Client: Which surface of the target does this antibody Fv cover?

Consultant: It lies across helices and neighbouring strands of a TscA family type II antitoxin from Mammaliicoccus. The structures and binding effects here are all computed, and only experiments could confirm them.

Client: The target sequence is: MNKEQLETLNVIAYTLNMNSNDKSEVYDFSIMEDGKINHYKINREEHLNHVIDWAVQELSNNFDLGGEEKC

The starting design is: VH: DVQLQESGPGLVKPSQSLSLTCTVTGYSKTIRYFYNWIRQFPGNKLEWMGYIDDDGTTIYNPSLKSRISITRDTSKNQFFLQLNSVTTEDTATYYCAILKLVTSYWGQGTLVTVSA VL: DIVLTQSPTIMSVSPGEKVTLTCSASSSVAWYGLYWYQQKPGSSPKVWIYSAPFLASGVPARFSGSGSGTSYSLTISSMEAEDAASYFCLQIFNTPYTFGGGTKLELK

Here is the predicted structure of the unmutated complex.
């Protein structure tokens, strides 16, 4: 595993760990809709789902995972 | 060790199209790349123009949407910028870049001047 | 669009002093999508701090990054001459990707 791949894993692991330890009940979420950024308050379950989706996407972009499945 | 190099004309007249080429070397076939065009205006303000990915999907900055086209020739490891109907406000240094989670690769930049 | 605001435009700092550069976002971004770039005259921008607080390869340990949500900072514990450059924040959290206006850091 090259240095860039290791650093990628470190950032993903760091992000997952920080979010696992953060026990907030309300989170900010922003998304592009119709050319505008809209802001929402979301609960912890919704927030963690977004973090997991992001982590899977970054793994898929930087590693050969043997197939690209969308849940 | 990914390397990028911009090429194209340095002078373009108003109302014409600006066309640039980026040549990419050293990429890995097992990694998905996003190929970006970024420009830096006089006064150093940076603007992301858009990208094309390895699947050919494009995302453009809405500020440029009607004027910009990004395309790719995978057989030559090149991707291209076309900016239509330019004005003097499009004078900038144009960079091609690959932006990744933990690093980025940039070309040296090419100055394009839009002048009558 | 997420607007990133960096102020002041120019900062002059004496050797050995602590430097803090700030980047304020118009809406919340996640730290993994917030980057700092260093640019010296005549060169392309270089990633300096990625996904705060991680230092890019070759960046001196006197640099650090921090922040979350709408407020991010780059800190130099002790200013050195080679640190004089322009510093830009960038978000790649949402398209369009946007840069801050930059802070030019000068050696006094």
């Amino acid at each position: 595993m090259n240095k860039e791949q290791l650093e990628t894993l470190n950032v993903i692991a760091y992000t997952l760990n920080m979010n696992s330890n953060d026990k907030s009940e309300v989170y900010d979420f922003s998304i592009m809709e119709d050319g505008k950024i809209n802001h929402y308050k979301i609960n912890r379950e919704e927030h963690l789902n977004h973090v997991i989706d992001w982590a899977v996407q970054e793994l898929s972009n930087n590693f050969d995972l043997g197939g690209e499945e969308k849940c | 060790d990914v390397q990028l190099q911009e090429s194209g004309p340095g002078l373009v007249k108003p109302s014409q199209s600006l066309s640039l080429t980026c040549t990419v070397t050293g990429y890995s076939k097992t990694i998905r790349y996003f190929y970006n065009w970024i420009r830096q205006f006089p006064g150093n303000k940076l603007e992301w123009m858009g990208y094309i990915d390895d699947d050919g999907t494009t995302i453009y900055n809405p500020s440029l949407k009607s004027r910009i086209s990004i395309t790719r020739d995978t057989s030559k490891n090149q991707f291209f910028l076309q900016l239509n109907s330019v004005t003097t406000e499009d004078t900038a240094t144009y960079y091609c870049a690959i932006l990744k989670l933990v690093t980025s690769y940039w070309g040296q930049g090419t100055l394009v001047t839009v002048s009558a | 669009d997420i607007v990133l605001t960096q102020s002041p435009t120019i900062m002059s700092v004496s050797p050995g002093e602590k430097v803090t550069l700030t980047c304020s976002a118009s809406s919340s971004v996640a730290w993994y999508g917030l980057y700092w770039y260093q640019q010296k005259p005549g060169s392309s921008p270089k990633v300096w701090i990625y996904s705060a607080p991680f230092l890019a390869s070759g960046v001196p340990a006197r640099f650090s990054g921090s922040g979350s949500g709408t407020s991010y900072s780059l800190t130099i514990s002790s200013m050195e001459a080679e640190d004089a450059a322009s510093y830009f924040c960038l978000q790649i959290f949402n398209t369009p990707y946007t840069f801050g206006g930059g802070t030019k850091l000068e050696l006094k």

Numbering is sequential along each chain. Binder residues carry VH or VL, and the rest are the target's. What about VH F34W/VL W31F?

Consultant: VH Phe34 grazes Asn61, and VL Trp31 rests on Thr15. Predicted binding is about the same. VH Trp34 lies against Asn61 and VL Phe31 meets Tyr14, Thr15 and Met18, but the added contact brings no net gain, so the starting design remains the parent, our running best.

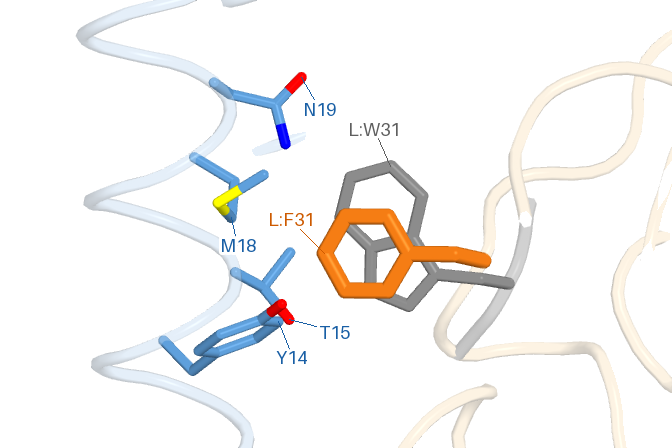
VL W31F near Tyr14, Thr15 and Met18, with the old side chain gray, the new one orange and target residues blue. The close-ups each come from a single predicted structure, whose polar contacts are dashed; a bond that most other predictions lack is treated as absent in the text.

Client: And VH K100L/L101D, in CDR-H3?

Consultant: VH Lys100 forms a salt bridge with Glu4 and a hydrogen bond with Asn62, while VH Leu101 nestles against Val11, Trp54 and Glu58. The variant is predicted to bind far worse and has no reliable placement. Aspartate beside hydrophobic residues and a glutamate is a plausible cause, though the lysine's charge is lost too.

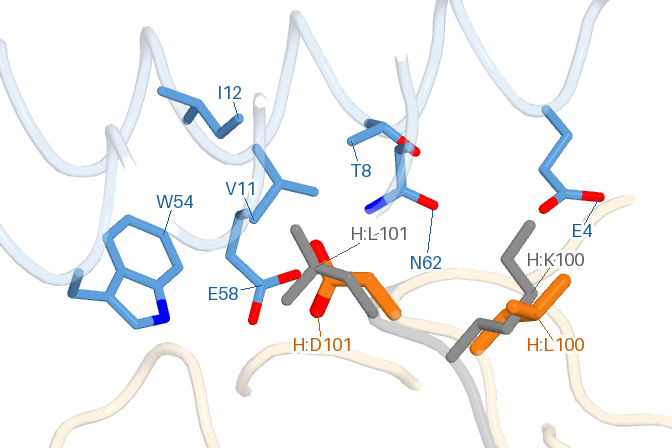
VH K100L/L101D laid onto the parent's pose, near Glu4, Val11, Trp54 and Glu58.

Client: What does VH T103K do?

Consultant: VH Thr103 sits against Glu4. Lysine comes out behind in the prediction, with an uncertain binding position. Its charge should suit glutamate, so perhaps the long side chain does not fit.

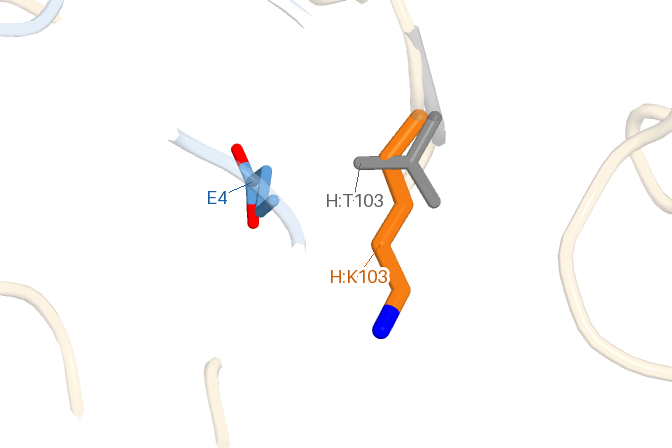
VH T103K beside Glu4.

Client: How about VL N94R, in CDR-L3?

Consultant: VL Asn94 hydrogen-bonds to the backbone of Ser30. Predicted binding is much weaker, and no dependable arrangement emerges. A long, charged side chain may be unwelcome on this strand surface, near Met32 and Ile37.

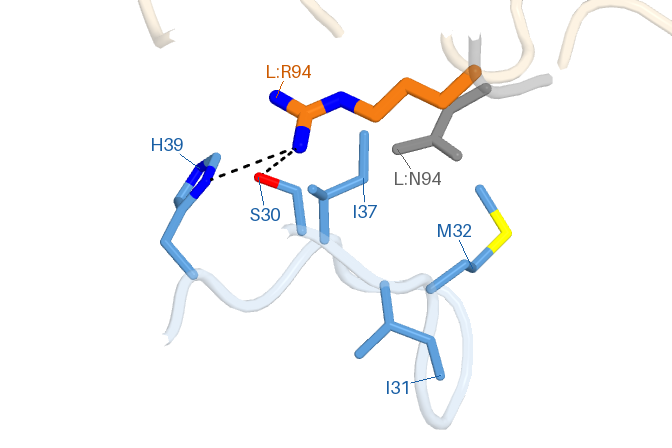
VL N94R near Ser30, Met32 and Ile37.

Client: What happens with VH F34Y/VL Y50F?

Consultant: VH Phe34 skims Asn61, and the framework residue VL Tyr50 contacts Glu7 and Val11. The prediction is essentially level. VH Tyr34 only brushes Gln57 and Asn61, VL Phe50 keeps Val11 but loses Glu7, and VL Pro96 picks up Met32. These small changes may cancel.

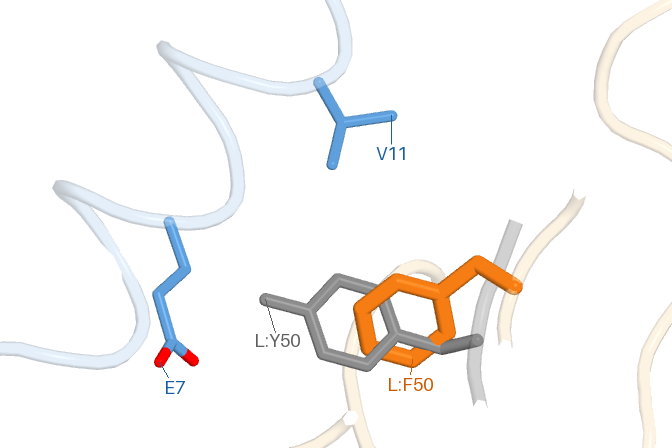
VL Y50F beside Glu7 and Val11.

Client: And VH R32I, in CDR-H1?

Consultant: VH Arg32 lies against Asn61, and their backbones share a hydrogen bond. The variant is expected to be a weaker binder, and its placement is unclear. Isoleucine could make the same backbone bond, so its branched shape or lack of charge may be responsible.

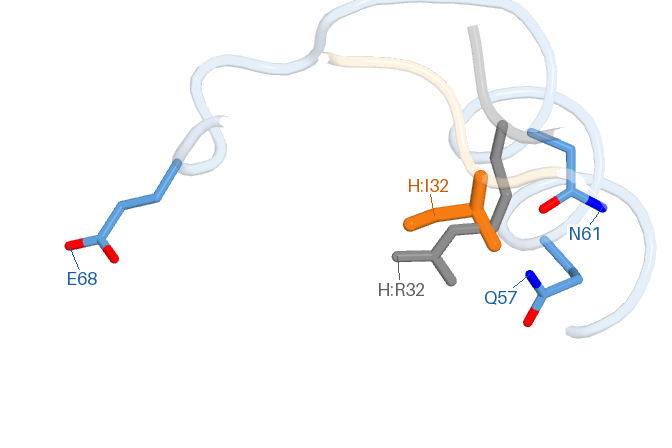
VH R32I near Gln57, Asn61 and Glu68.

Client: What about VH F34N?

Consultant: The phenylalanine has only that glancing contact with Asn61. Predicted binding hardly moves. Asparagine makes no lasting contact, suggesting that the ring contributes little in this parent.

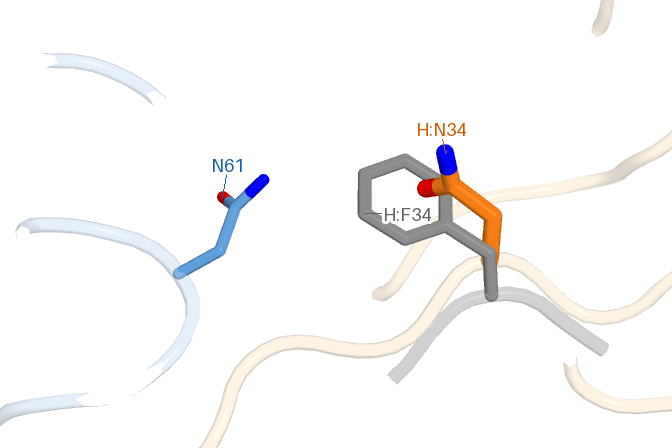
VH F34N near Asn61.

Client: How does VH K100N fare?

Consultant: It replaces the lysine that pairs with Glu4 and Asn62, and it comes out even in the prediction. Asparagine holds neither partner, but VH Ile31 now touches Glu4, VH Tyr33 hydrogen-bonds to it, and VH Thr103 trades its packing there for a hydrogen bond. These neighbours may compensate for the salt bridge.

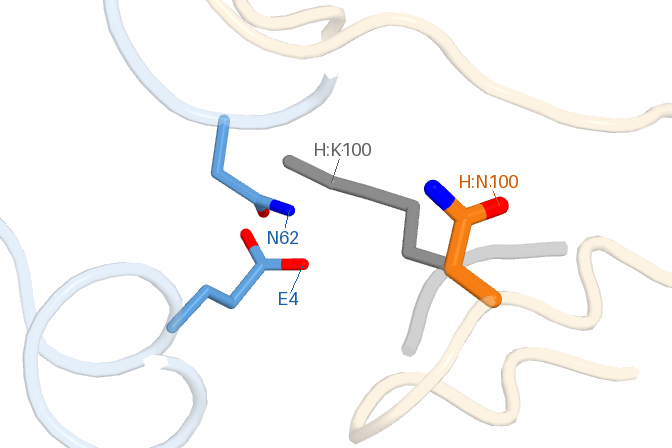
VH K100N near Glu4 and Asn62.

Client: And VH K100R/VL G33Y?

Consultant: VH Lys100 engages Glu4 and Asn62, while VL Gly33 in CDR-L1 has no stable contact. The pair comes out ahead in the prediction and becomes the parent. Arginine preserves the lysine's interactions, VL Tyr33 rests against and hydrogen-bonds to Trp54 and Glu58, and VH Thr30 reaches Asp64. Filling empty space with a ring and hydroxyl is an appealing explanation, but neither substitution appears alone.

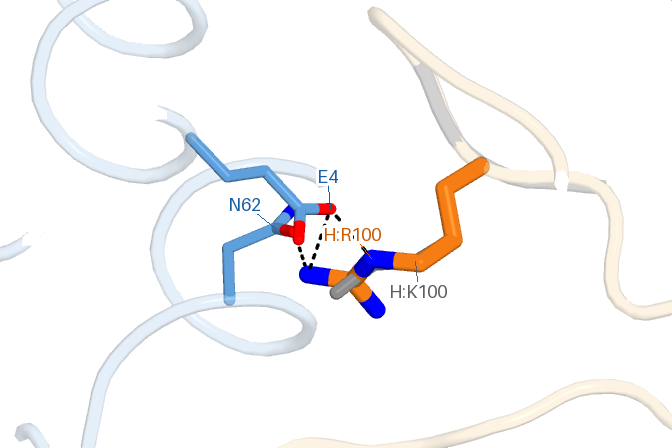
VH K100R beside Glu4 and Asn62.

Client: What does VH T103S do to this parent?

Consultant: The threonine leans on Glu4. With serine, predicted binding is weaker, despite a hydrogen bond to Glu4. Threonine's methyl group may supply packing or steady the loop. Since lysine also falls behind in the prediction, the position seems particular about shape.

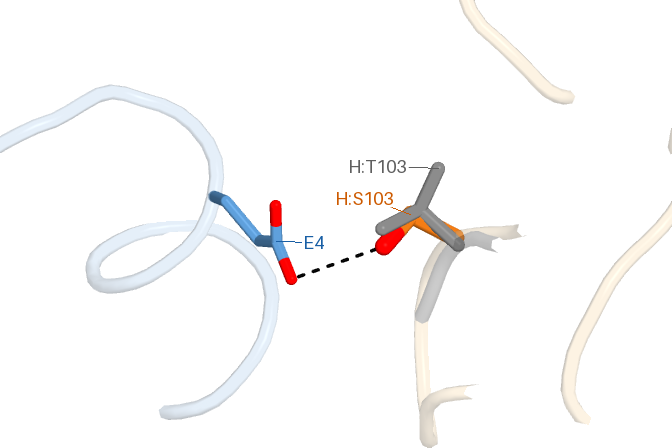
VH T103S beside Glu4.

Client: How about VL F93Y?

Consultant: VL Phe93 just brushes Ser30. The variant is predicted to bind about as well. Tyrosine settles against Ser30 and hydrogen-bonds to its backbone, perhaps only repaying the cost of displacing water. The parent keeps phenylalanine.

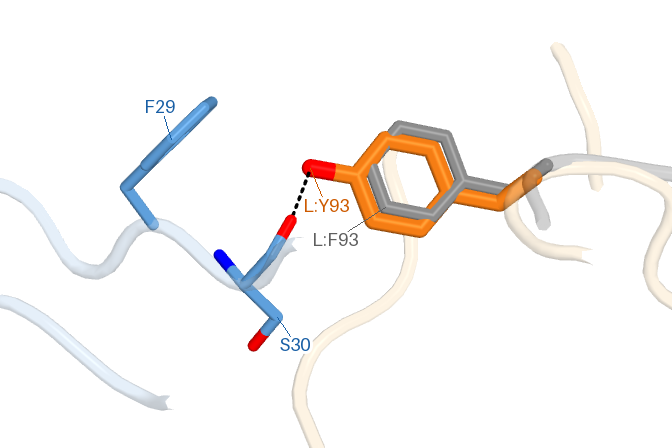
VL F93Y near Phe29 and Ser30.

Client: And VL W31F by itself?

Consultant: In this parent VL Trp31 touches Thr15 and Met18. The variant is predicted to bind better and is carried forward. Phenylalanine lies against Tyr14 and Thr15, where a smaller ring may fit the helix more closely. The earlier level result involved a different parent and an accompanying substitution, and either could matter.

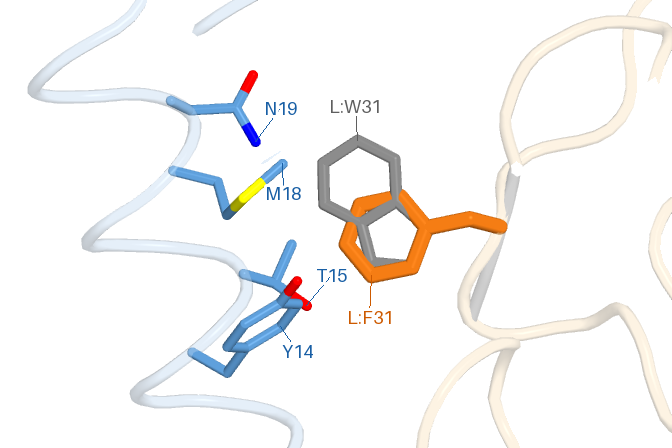
VL W31F near Tyr14, Thr15 and Met18.

Client: What about VL N94L?

Consultant: In the current parent VL Asn94 has no persistent contact. Predicted binding is stronger, making this the new parent. Leucine fits against Ser30 and Ile37. Together with the arginine result, that suggests a patch suited to a medium-sized hydrophobic side chain.

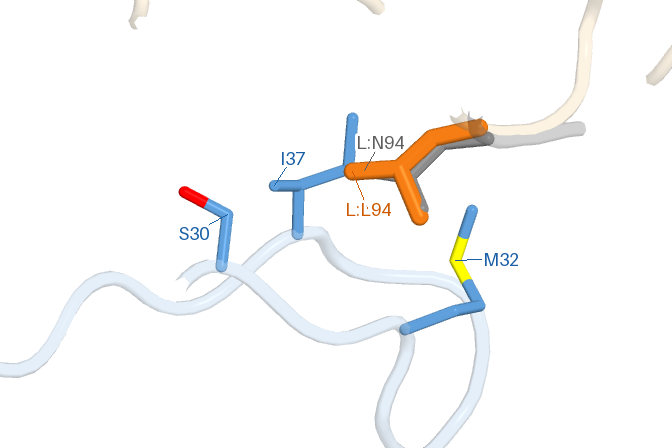
VL N94L near Ser30, Met32 and Ile37.

Client: What happens with VH I31L/VL F31Y?

Consultant: VH Ile31 grazes Asn61 and Asn62, and VL Phe31 covers Tyr14 and Thr15. The prediction shows no clear change. VH Leu31 meets Asn62 and Phe63, while VL Tyr31 keeps the ring's contacts and adds a hydrogen bond to Thr15. The contacts do not explain why nothing is gained.

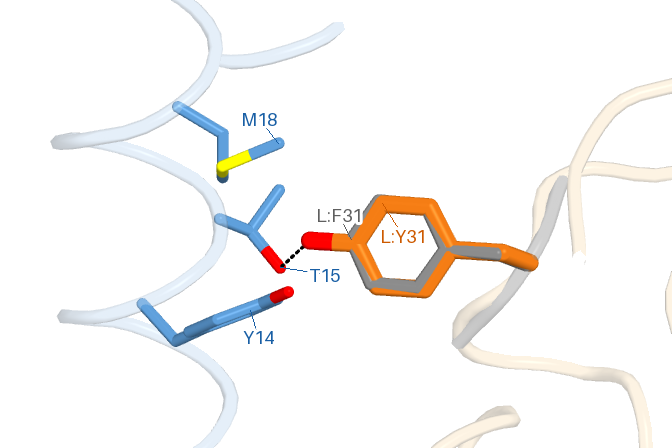
VL F31Y near Tyr14, Thr15 and Met18.

Client: And VL Y32W/Y50T?

Consultant: VL Tyr32 contacts Thr15 and Trp54, and VL Tyr50 contacts Glu7 and Val11. The variant is expected to be a comparable binder. Tryptophan extends to Asn19 and Val51, but threonine leaves the target and VL Tyr33 loses its hydrogen bond to Trp54. With other contacts shifting too, gains and losses probably balance.

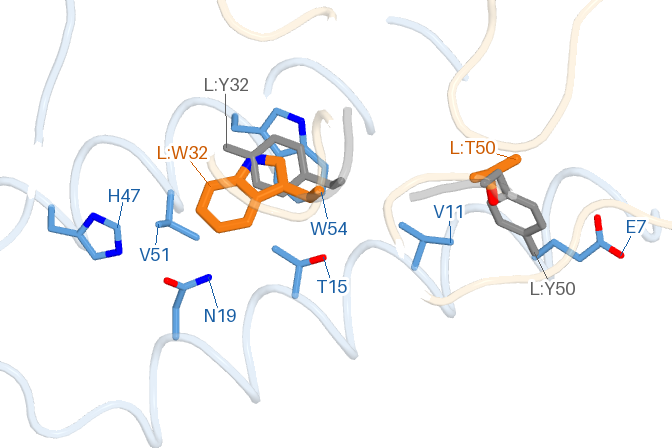
VL Y32W/Y50T near Glu7, Val11, Thr15, Asn19, Val51 and Trp54.

Client: How does VL I92R/F93Y compare?

Consultant: VL Ile92 has no regular contact, and VL Phe93 skims Ser30. Predicted binding stays about level, so the parent stands. Arginine finds no partner, while tyrosine and VL Ser28 both hydrogen-bond to Ser30. Possibly offsetting that, VH Val102 loses Thr8, VH Thr103 loses its packing against Glu4, and VL Tyr33 drops its bond to Trp54.

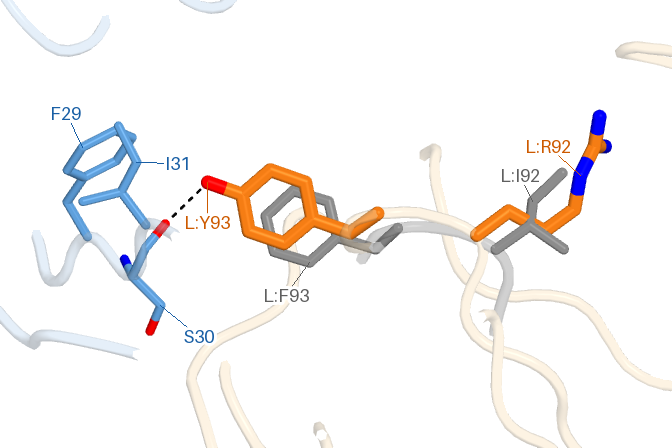
VL I92R/F93Y near Phe29, Ser30 and Ile31.

Client: And VH F34W/VL F93Y?

Consultant: VH Phe34 now makes no consistent contact, and VL Phe93 only brushes Ser30. This variant is expected to be a stronger binder and is kept. Tryptophan reaches Asn61, while tyrosine and VL Ser28 hydrogen-bond to Ser30, this time without the losses elsewhere. Small gains at separate sites may add up, but each substitution also appears in level variants, so neither earns sole credit.

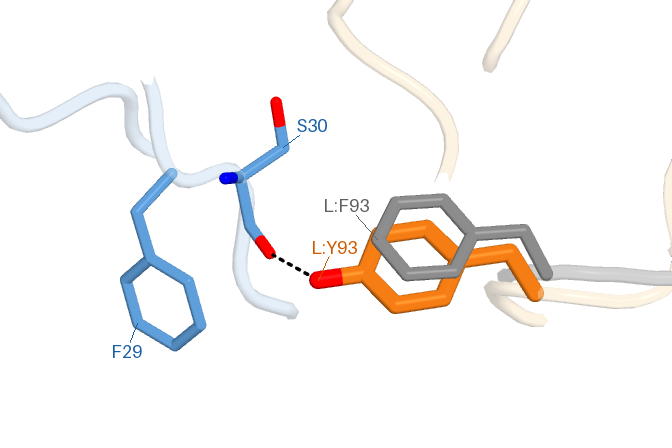
VL F93Y near Phe29 and Ser30.

Client: Which design is best overall?

Consultant: That last one, carrying VH F34W/K100R and VL W31F/G33Y/F93Y/N94L. It is predicted to bind far better than the starting design, with a confidently modelled interface.

Its sequence is: VH: DVQLQESGPGLVKPSQSLSLTCTVTGYSKTIRYWYNWIRQFPGNKLEWMGYIDDDGTTIYNPSLKSRISITRDTSKNQFFLQLNSVTTEDTATYYCAILRLVTSYWGQGTLVTVSA VL: DIVLTQSPTIMSVSPGEKVTLTCSASSSVAFYYLYWYQQKPGSSPKVWIYSAPFLASGVPARFSGSGSGTSYSLTISSMEAEDAASYFCLQIYLTPYTFGGGTKLELK

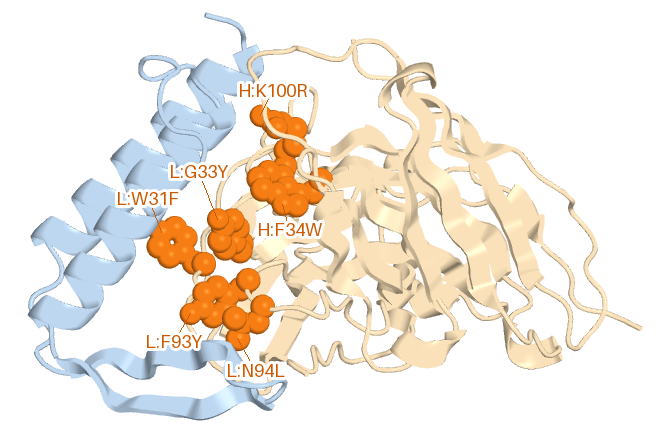
The whole final complex, with the target pale blue, the binder pale orange and side chains that differ from the start as orange spheres.

Client: What does this target want from a binder?

Consultant: On the helices, the predictions favor hydrophobic and aromatic cover. VH Leu101 spans Val11, Trp54 and Glu58, VL Phe31 fits Tyr14 and Thr15, and VL Tyr33 offers Trp54 and Glu58 a ring and hydrogen bonds. Unchanged VH Val102 and VL Phe54 flank that surface.

Around Glu4, they favor polar partners: VH Arg100, VH Thr103 and VH Tyr105, although the salt bridge seems replaceable. At Asn61 they favor keeping VH Arg32, with VH Trp34 alongside. On the strands, they favor hydrophobic VL Leu94 against Ile37, with VL Tyr93 bonding to the Ser30 backbone.

They argue against arginine at VL 94, isoleucine at VH 32, lysine or serine at VH 103, and the VH K100L/L101D pair. An extra hydrogen bond or a nearby opposite charge does not by itself ensure stronger predicted binding.